# Side-chain changes in a minibinder against tomato pathogenesis-related leaf protein 4

The target is pathogenesis-related leaf protein 4 from Solanum lycopersicum: QNSPQDYLAVHNDARAQVGVGPMSWDANLASRAQNYANSRAGDCNLIHSGAGENLAKGGGDFTGRAAVQLWVSERPDYNYATNQCVGGKMCGHYTQVVWRNSVRLGCGRARCNNGWWFISCNYDPVGNWVGERPY

The starting design is a minibinder of 65 residues: DKYAKISKFELERIVESTKDLSIDDAYEETLKILRKKKVKVDKKMKKTVEQLLRRFRVNGSFDLF

Predicted structure:
Amino acid sequence: QNSPQDYLAVHNDARAQVGVGPMSWDANLASRAQNYANSRAGDCNLIHSGAGENLAKGGGDFTGRAAVQLWVSERPDYNYATNQCVGGKMCGHYTQVVWRNSVRLGCGRARCNNGWWFISCNYDPVGNWVGERPY
Amino acid sequence: DKYAKISKFELERIVESTKDLSIDDAYEETLKILRKKKVKVDKKMKKTVEQLLRRFRVNGSFDLF
């Protein structure tokens, strides 16, 4: 499953939980994300193409919902009071998901040569500015 | 006196660009680059740079997700 609603539903649920307004789908961002995912299908390596981007890969039936849920699963690793990730853990995917000023979303998915799926989501305006809180 | 902001993505690229330097030289070079970009280099930023450098030297890459 890889519809815009699969990505939006999980993003907007996480955003609502912290009082942040919903994102809307942007076709240009989705086209960019899909083109990038296609370009990575050969090696399936999680290499960023730019700022305002979340990446994921997974085997089996790796859906858009599953990818966003992996990013949201970092929520316990984000300490709002200090605006830091806990104990060397990653939390930057979560903070981008709930970034208040990021209001447009576009995602794409490509099947990798190794049989896994590569997913890219792009965000506009870009989030995850160093020193700024997501909300 | 207005400072530029920097994204996490951009800061990680700066840290990666110092891969061939000693960790101490990489730290100073990173701060030098940030100052040239007009990014404020306060205590919190210095701590962030230290943490990113250590993580990068352990993992060899920021692109784990």

The site consists mostly of target loops. Binder residues 5 to 8 follow the target segment from Asn128 to Glu132, and binder Met45 rests against Val130 in that segment. Binder Phe9 covers target His48, Gly50 and Ala51, while the binder's tail reaches target Leu46 and His93.

All structures and effects here are computed rather than measured, with each outcome resting on how a structure prediction model rates the interface. Every mutant is made from, and compared with, the best design so far, called the parent sequence. Changes always refer to binder residues.

## 1. Gln51 to His and Phe65 to Asn

Changing Gln51 to His and Phe65 to Asn leaves predicted binding about the same. In helix 3, Gln51 has no steady partner, and the histidine only grazes target Gln84. In the tail, asparagine trades the phenyl ring's contacts with target Leu46 and His93 for one with Lys57. The two effects cannot be separated, and neither change is kept.

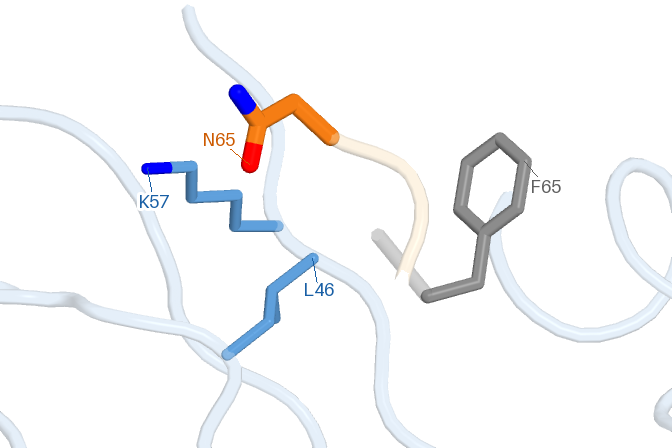
Phe65 to Asn near target Leu46 and Lys57, with the old binder laid onto the new pose, the old side chain gray, the new one orange and target residues blue. Dashes in these pictures mark polar contacts in a single prediction; the discussion ignores those that don't recur across predictions.

## 2. Phe9 to Val

Phe9 to Val is expected to hurt. In helix 1, the ring spans target His48, Gly50 and Ala51, whereas valine reaches only His48. The binder shifts, bringing its Arg13 to target His48 and taking its Met45 away from target Val130. A short, branched side chain probably cannot cover this loop, and Phe9 stays.

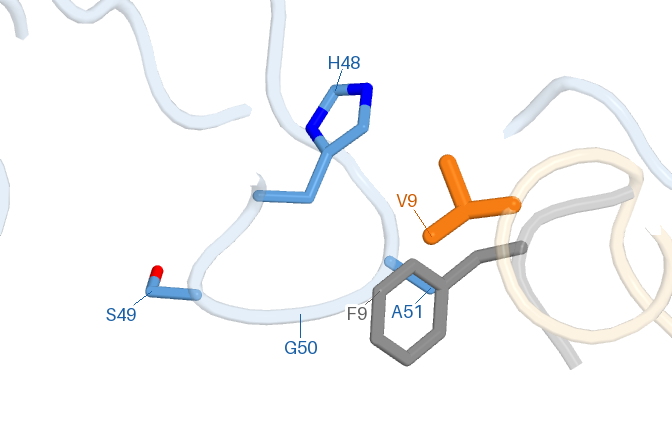
Phe9 to Val beside target His48, Ser49, Gly50 and Ala51.

## 3. Phe65 to Leu

With Phe65 changed to Leu, the modelled interface is about as good as before. Leucine preserves the contacts with target Leu46 and His93 and adds His48, suggesting that this patch does not require an aromatic ring. The parent sequence is unchanged.

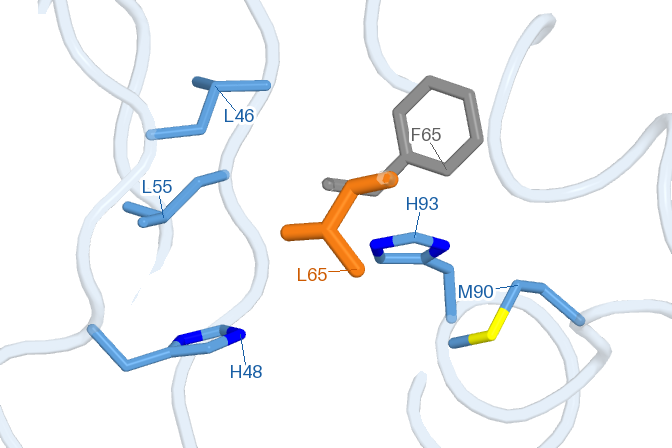
Phe65 to Leu among target Leu46, His48 and His93.

## 4. Asp63 to Asn

Asp63 to Asn is predicted to make little difference. Aspartate in the binder's tail leans on target Leu46, while the similarly shaped amide merely brushes Leu46, Ile47 and His48. The negative charge seems dispensable in this pose, but the change is not adopted.

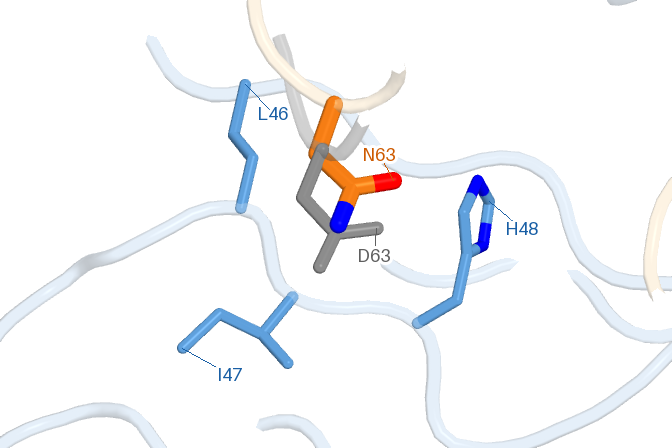
Asp63 to Asn near target Leu46, Ile47 and His48.

## 5. Arg55 to Trp and Asp63 to Phe

Together, Arg55 to Trp and Asp63 to Phe give neither a predicted gain nor a loss. Arginine in helix 3 hardly reaches target Met90, but tryptophan lies against Gly88, Lys89 and Met90. Phenylalanine moves the contact at position 63 from target Leu46 to His48 and His93. Both changes may be neutral, or they may cancel; neither is carried forward.

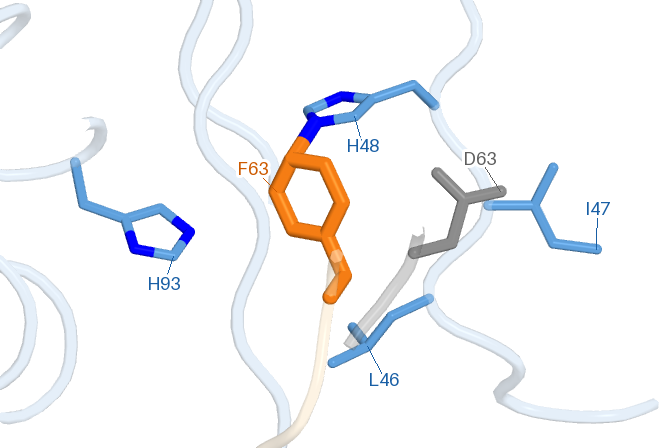
Asp63 to Phe with target Leu46, His48 and His93.

## 6. Arg55 to Phe

The Arg55 to Phe mutant is expected to be a stronger binder. Where arginine only skims target Met90, phenylalanine settles against both Gly88 and Met90. A rigid, nonpolar ring plausibly suits the methionine side chain and exposed glycine backbone better than a flexible, charged group does. This mutant becomes the parent sequence.

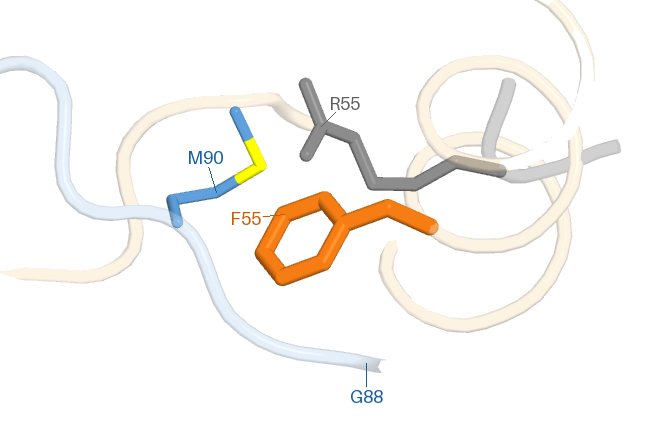
Arg55 to Phe beside target Gly88 and Met90.

## 7. Lys44 to Thr and Phe65 to Met

Combining Lys44 to Thr with Phe65 to Met has no clear predicted effect. In helix 3, threonine gives up lysine's faint contacts with target Thr82 and Gln84. Binder Phe65 now rests on target Leu70 in the parent sequence, and methionine extends that contact to Trp71 and His93. Touching more residues is evidently not enough, and both changes are dropped.

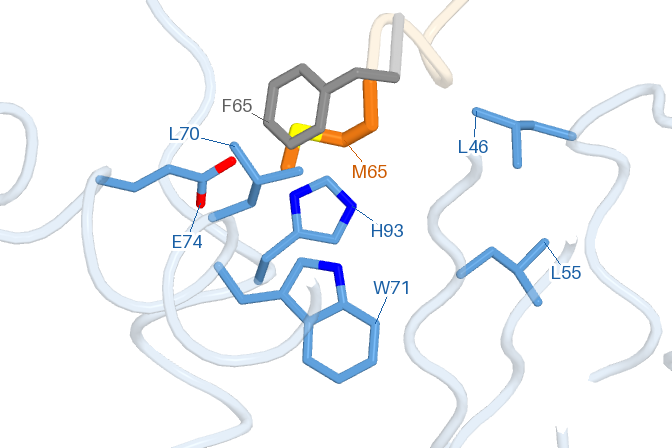
Phe65 to Met among target Leu70, Trp71 and His93.

## 8. Phe9 to Tyr

The Phe9 to Tyr mutant is predicted to bind about as tightly as the parent sequence. Either ring covers target His48, Gly50 and Ala51, so the added hydroxyl appears to be tolerated without contributing much. The change is not kept.

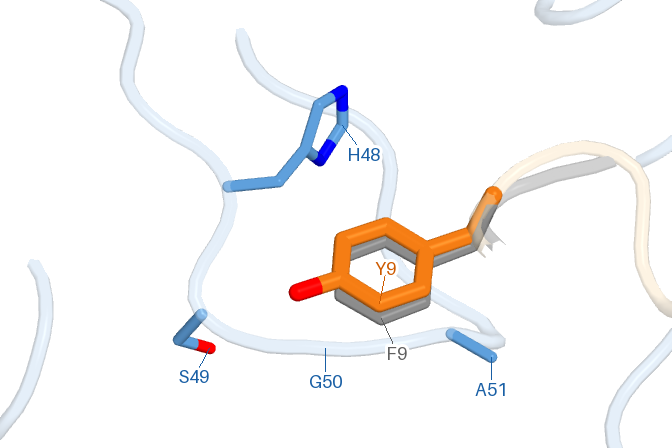
Phe9 to Tyr against target His48, Gly50 and Ala51.

## 9. Phe9 to Gln

Phe9 to Gln brings a large predicted loss. Glutamine still meets target His48 and Gly50, and even forms hydrogen bonds to the backbone of Gly50 and Ala51. Meanwhile, binder Asp63 loses its hydrogen bond to target His48, and binder Phe65 leaves target Leu70. Polar groups must shed water to pair up, so the new bonds probably fail to repay the loss of the ring. The mutant is discarded.

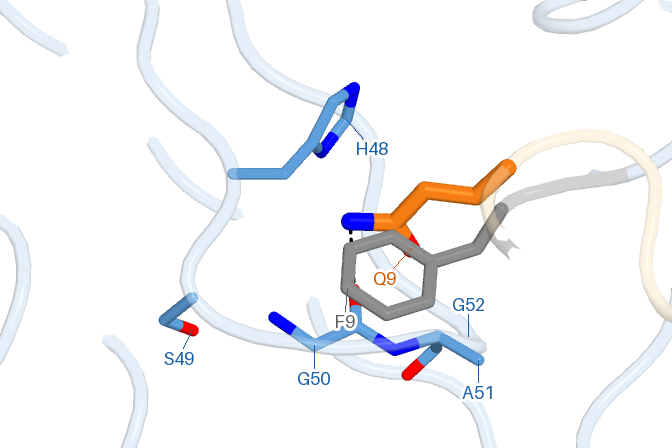
Phe9 to Gln along the target loop from His48 to Gly52.

## 10. Ser7 to Tyr

When Ser7 changes to Tyr, the modelled interface deteriorates sharply. Serine, just before helix 1, sits against target Trp129; tyrosine also reaches Ala51 and Val126. However, binder Phe9 loses target Ala51, and binder Asp63 loses its contact with target Leu46 and its hydrogen bond to His48. The bulky ring seems to crowd its neighbour off the loop, so Ser7 remains.

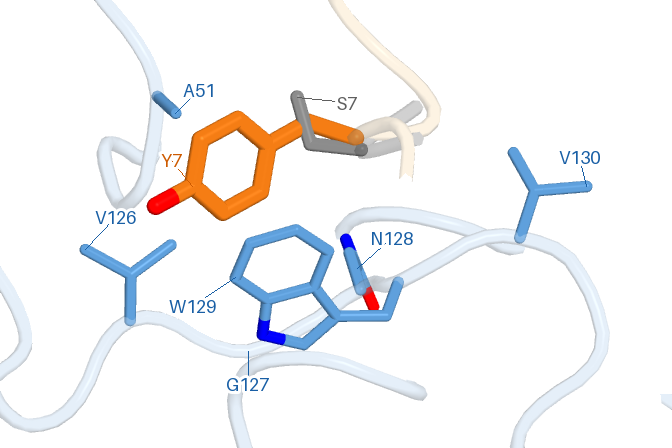
Ser7 to Tyr near target Ala51, Val126 and Trp129.

## 11. Phe9 to Ser

The Phe9 to Ser mutant is expected to be a much weaker binder. Serine loses target His48 and makes only glancing contact with Gly50 and Ala51. Taken with valine, glutamine and tyrosine, this suggests that the loop needs a broad aromatic face. The parent sequence stands.

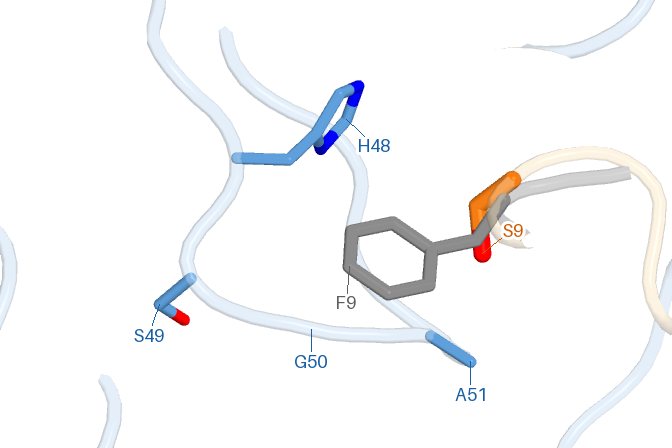
Phe9 to Ser beside target His48, Gly50 and Ala51.

## 12. Tyr3 to Asp

Tyr3 to Asp produces a predicted loss and is not retained. Neither side chain, in the binder's opening loop, has a lasting contact with the target. Elsewhere, binder Lys44 gains a hydrogen bond to the backbone of target Thr82, and binder Phe55 reaches target Lys89. The contacts do not explain this result.

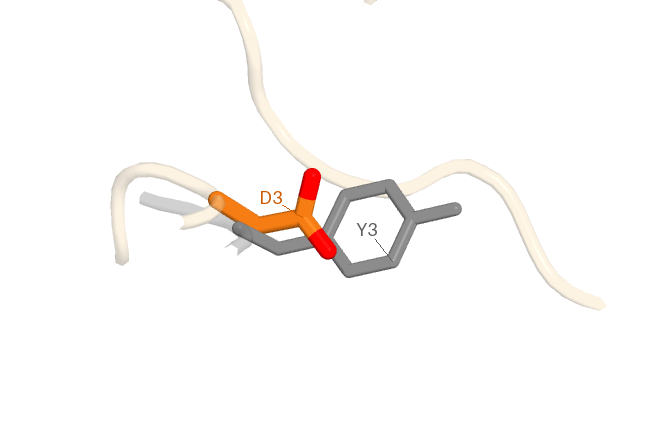
Tyr3 to Asp, with no target residue close enough to be drawn.

## 13. Gln51 to Val and Asp63 to Leu

With Gln51 changed to Val and Asp63 to Leu, the design is predicted to bind more weakly. Binder position 51 has no steady partner before or after. Leucine lies against target Leu46, Ile47 and His48, but cannot make the hydrogen bonds to His48 and His93 that aspartate forms in this parent sequence. Their loss is a plausible cause, although valine's low helix propensity could also matter. Neither change is kept.

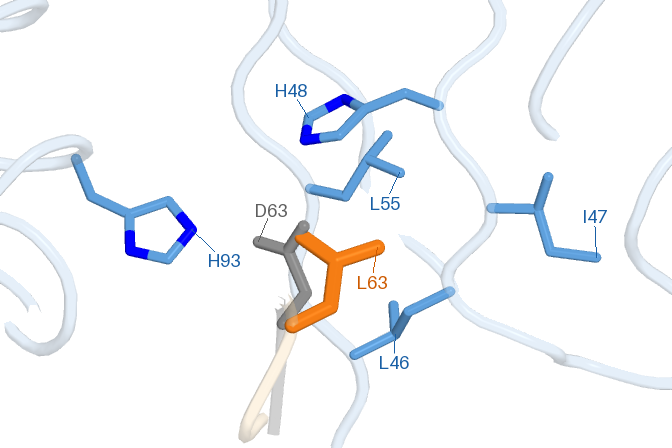
Asp63 to Leu among target Leu46, Ile47, His48 and His93.

## 14. Met45 to Tyr

Changing Met45 to Tyr is expected to hurt. Both side chains reach target Val130 from helix 3, but with tyrosine present, binder Ile6 no longer nestles against that valine. Flexible methionine may share this small hydrophobic surface more easily than a stiff ring can. Met45 stays.

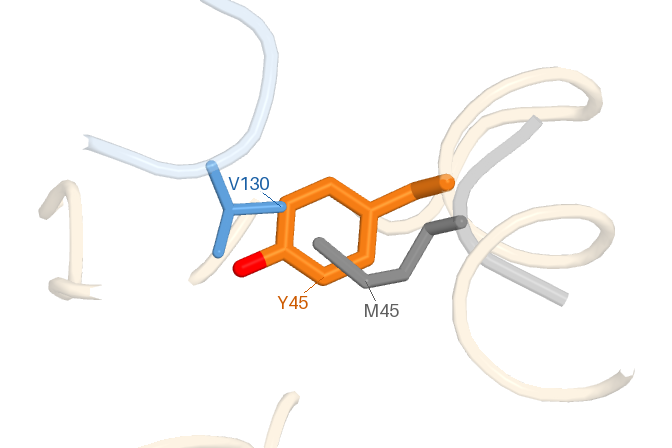
Met45 to Tyr beside target Val130.

## 15. Phe9 to Tyr and Gln51 to His

When Phe9 to Tyr is paired with Gln51 to His, the modelled interface improves. Tyrosine keeps the ring's contacts with target His48, Gly50 and Ala51. Histidine, replacing an unengaged glutamine, touches target Gly87 and forms a hydrogen bond to the backbone of Lys89.

Tyrosine alone is neutral on the same parent sequence (mutant 8), which points to the histidine or to the combination. Context may matter, since His51 lacks this bond in mutant 1. Both changes enter the parent sequence.

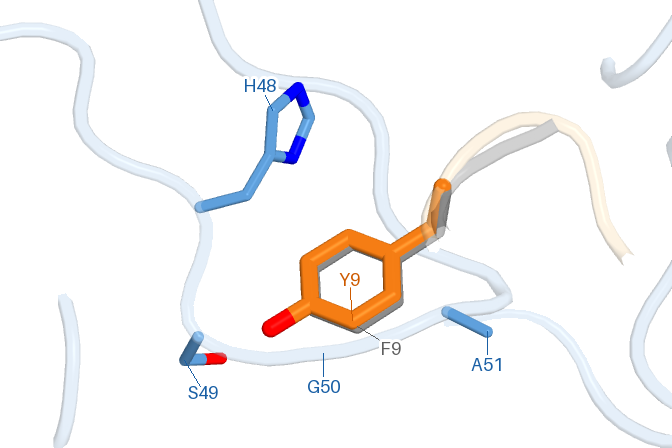
Phe9 to Tyr with target His48, Ser49, Gly50 and Ala51.

## 16. Lys47 to Arg

Lys47 to Arg leaves predicted binding essentially level. From helix 3, arginine makes fuller contact with target Gln84, which lysine only brushes. The positive charge is conserved, and the closer approach apparently adds little. Lys47 is retained.

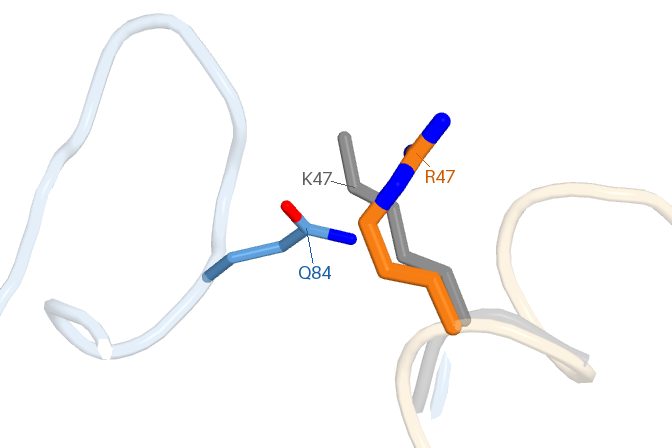
Lys47 to Arg next to target Gln84.

## 17. Asp63 to Asn

Asp63 to Asn, made in the current parent sequence, is expected to be neutral. Like aspartate, asparagine rests on target Leu46 and forms hydrogen bonds with His48 and His93. This suggests that these interactions do not depend on a negative charge. The parent sequence keeps Asp63.

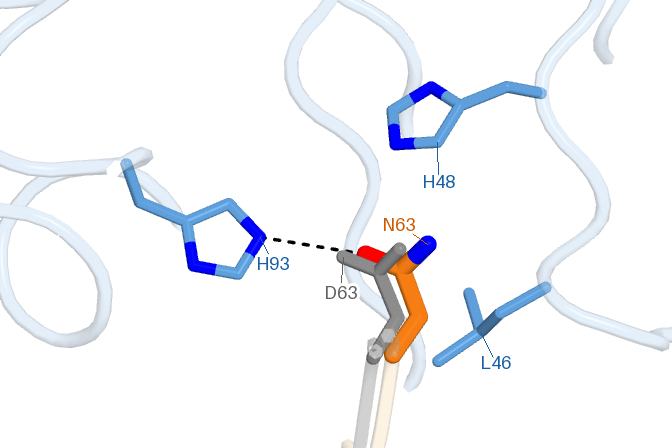
Asp63 to Asn with target Leu46, His48 and His93.

## 18. Lys8 to Leu

The Lys8 to Leu mutant is predicted to bind more tightly. At the start of helix 1, leucine preserves the main-chain hydrogen bond with target Asn128 but gives up lysine's packing against Gly92 and Asn128. Binder His51 moves from target Gly87 to Cys85, and binder Phe55 loses target Gly88. These contacts offer no clear explanation, though removing a partly buried charge could contribute. The change is carried forward.

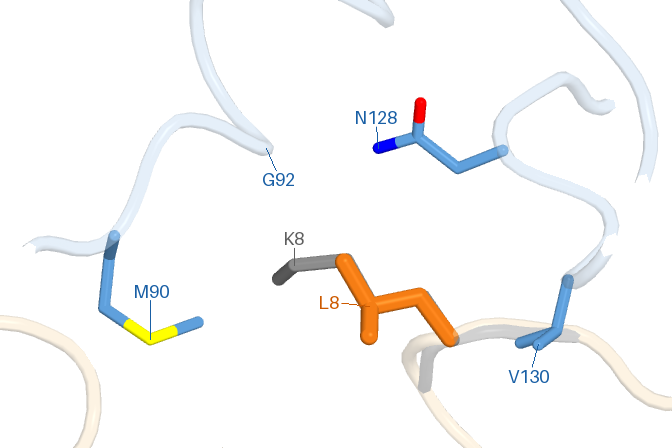
Lys8 to Leu among target Met90, Gly92, Asn128 and Val130.

## 19. Met45 to Ile and Asp63 to Ile

Met45 to Ile together with Asp63 to Ile gives a predicted loss. Binder Ile45 still contacts target Val130. Binder Ile63 stays against target Leu46 and His48 but forfeits the hydrogen bonds to His48 and His93. This echoes mutant 13, although a second change again prevents assigning the cause. Both changes are discarded.

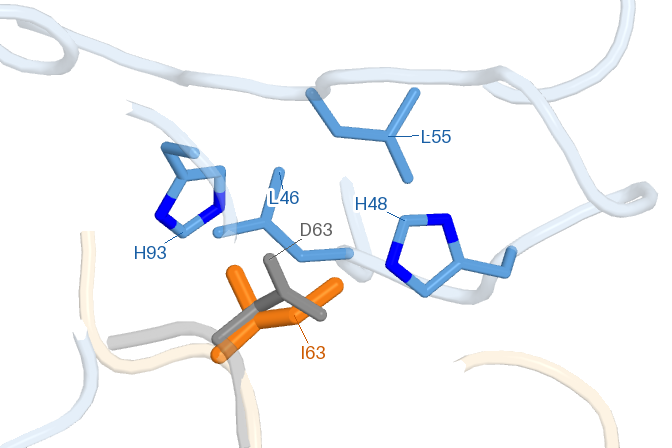
Asp63 to Ile near target Leu46, His48 and His93.

## What this target wants from a binder

The best design overall is mutant 18: DKYAKISLYELERIVESTKDLSIDDAYEETLKILRKKKVKVDKKMKKTVEHLLRFFRVNGSFDLF

It differs from the start by Lys8 to Leu, Phe9 to Tyr, Gln51 to His and Arg55 to Phe. It is expected to be a much stronger binder than the starting design, and its interface is modelled with confidence.

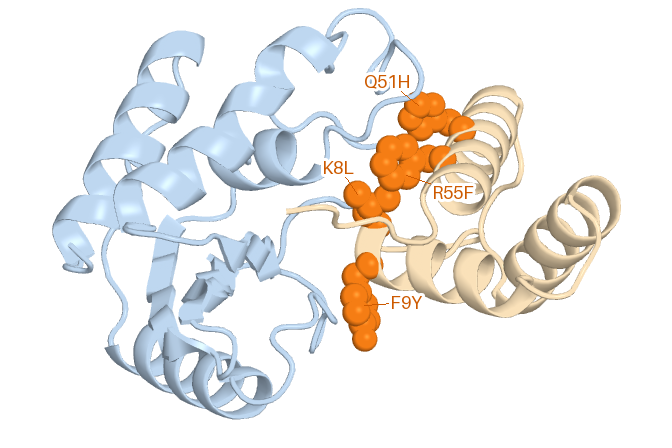
The final complex, with the target pale blue, the binder pale orange and the side chains that differ from the start as orange spheres.

Near the binder's N terminus, the predictions favor an aromatic ring, Phe or Tyr, at position 9 over target His48, Gly50 and Ala51. They prefer small serine at 7 beside target Trp129, and leucine over lysine at 8. This segment also makes backbone hydrogen bonds to target Asn128 and Val130, and a salt bridge from binder Lys5 to target Glu132, although no mutant tests their importance.

In helix 3, the predictions favor phenylalanine at 55 against target Met90, methionine at 45 against target Val130 and, alongside Tyr9, histidine at 51 bonded to the backbone of target Lys89. In the tail, they tentatively favor Asp or Asn at 63 for hydrogen bonding to target His48 and His93, while position 65 accepts several side chains.

The largest predicted losses come from Gln or Ser at binder position 9 and bulky Tyr at 7. The predictions also argue against Val at 9, Tyr at 45, Asp at 3 and, less certainly, aliphatic side chains at 63.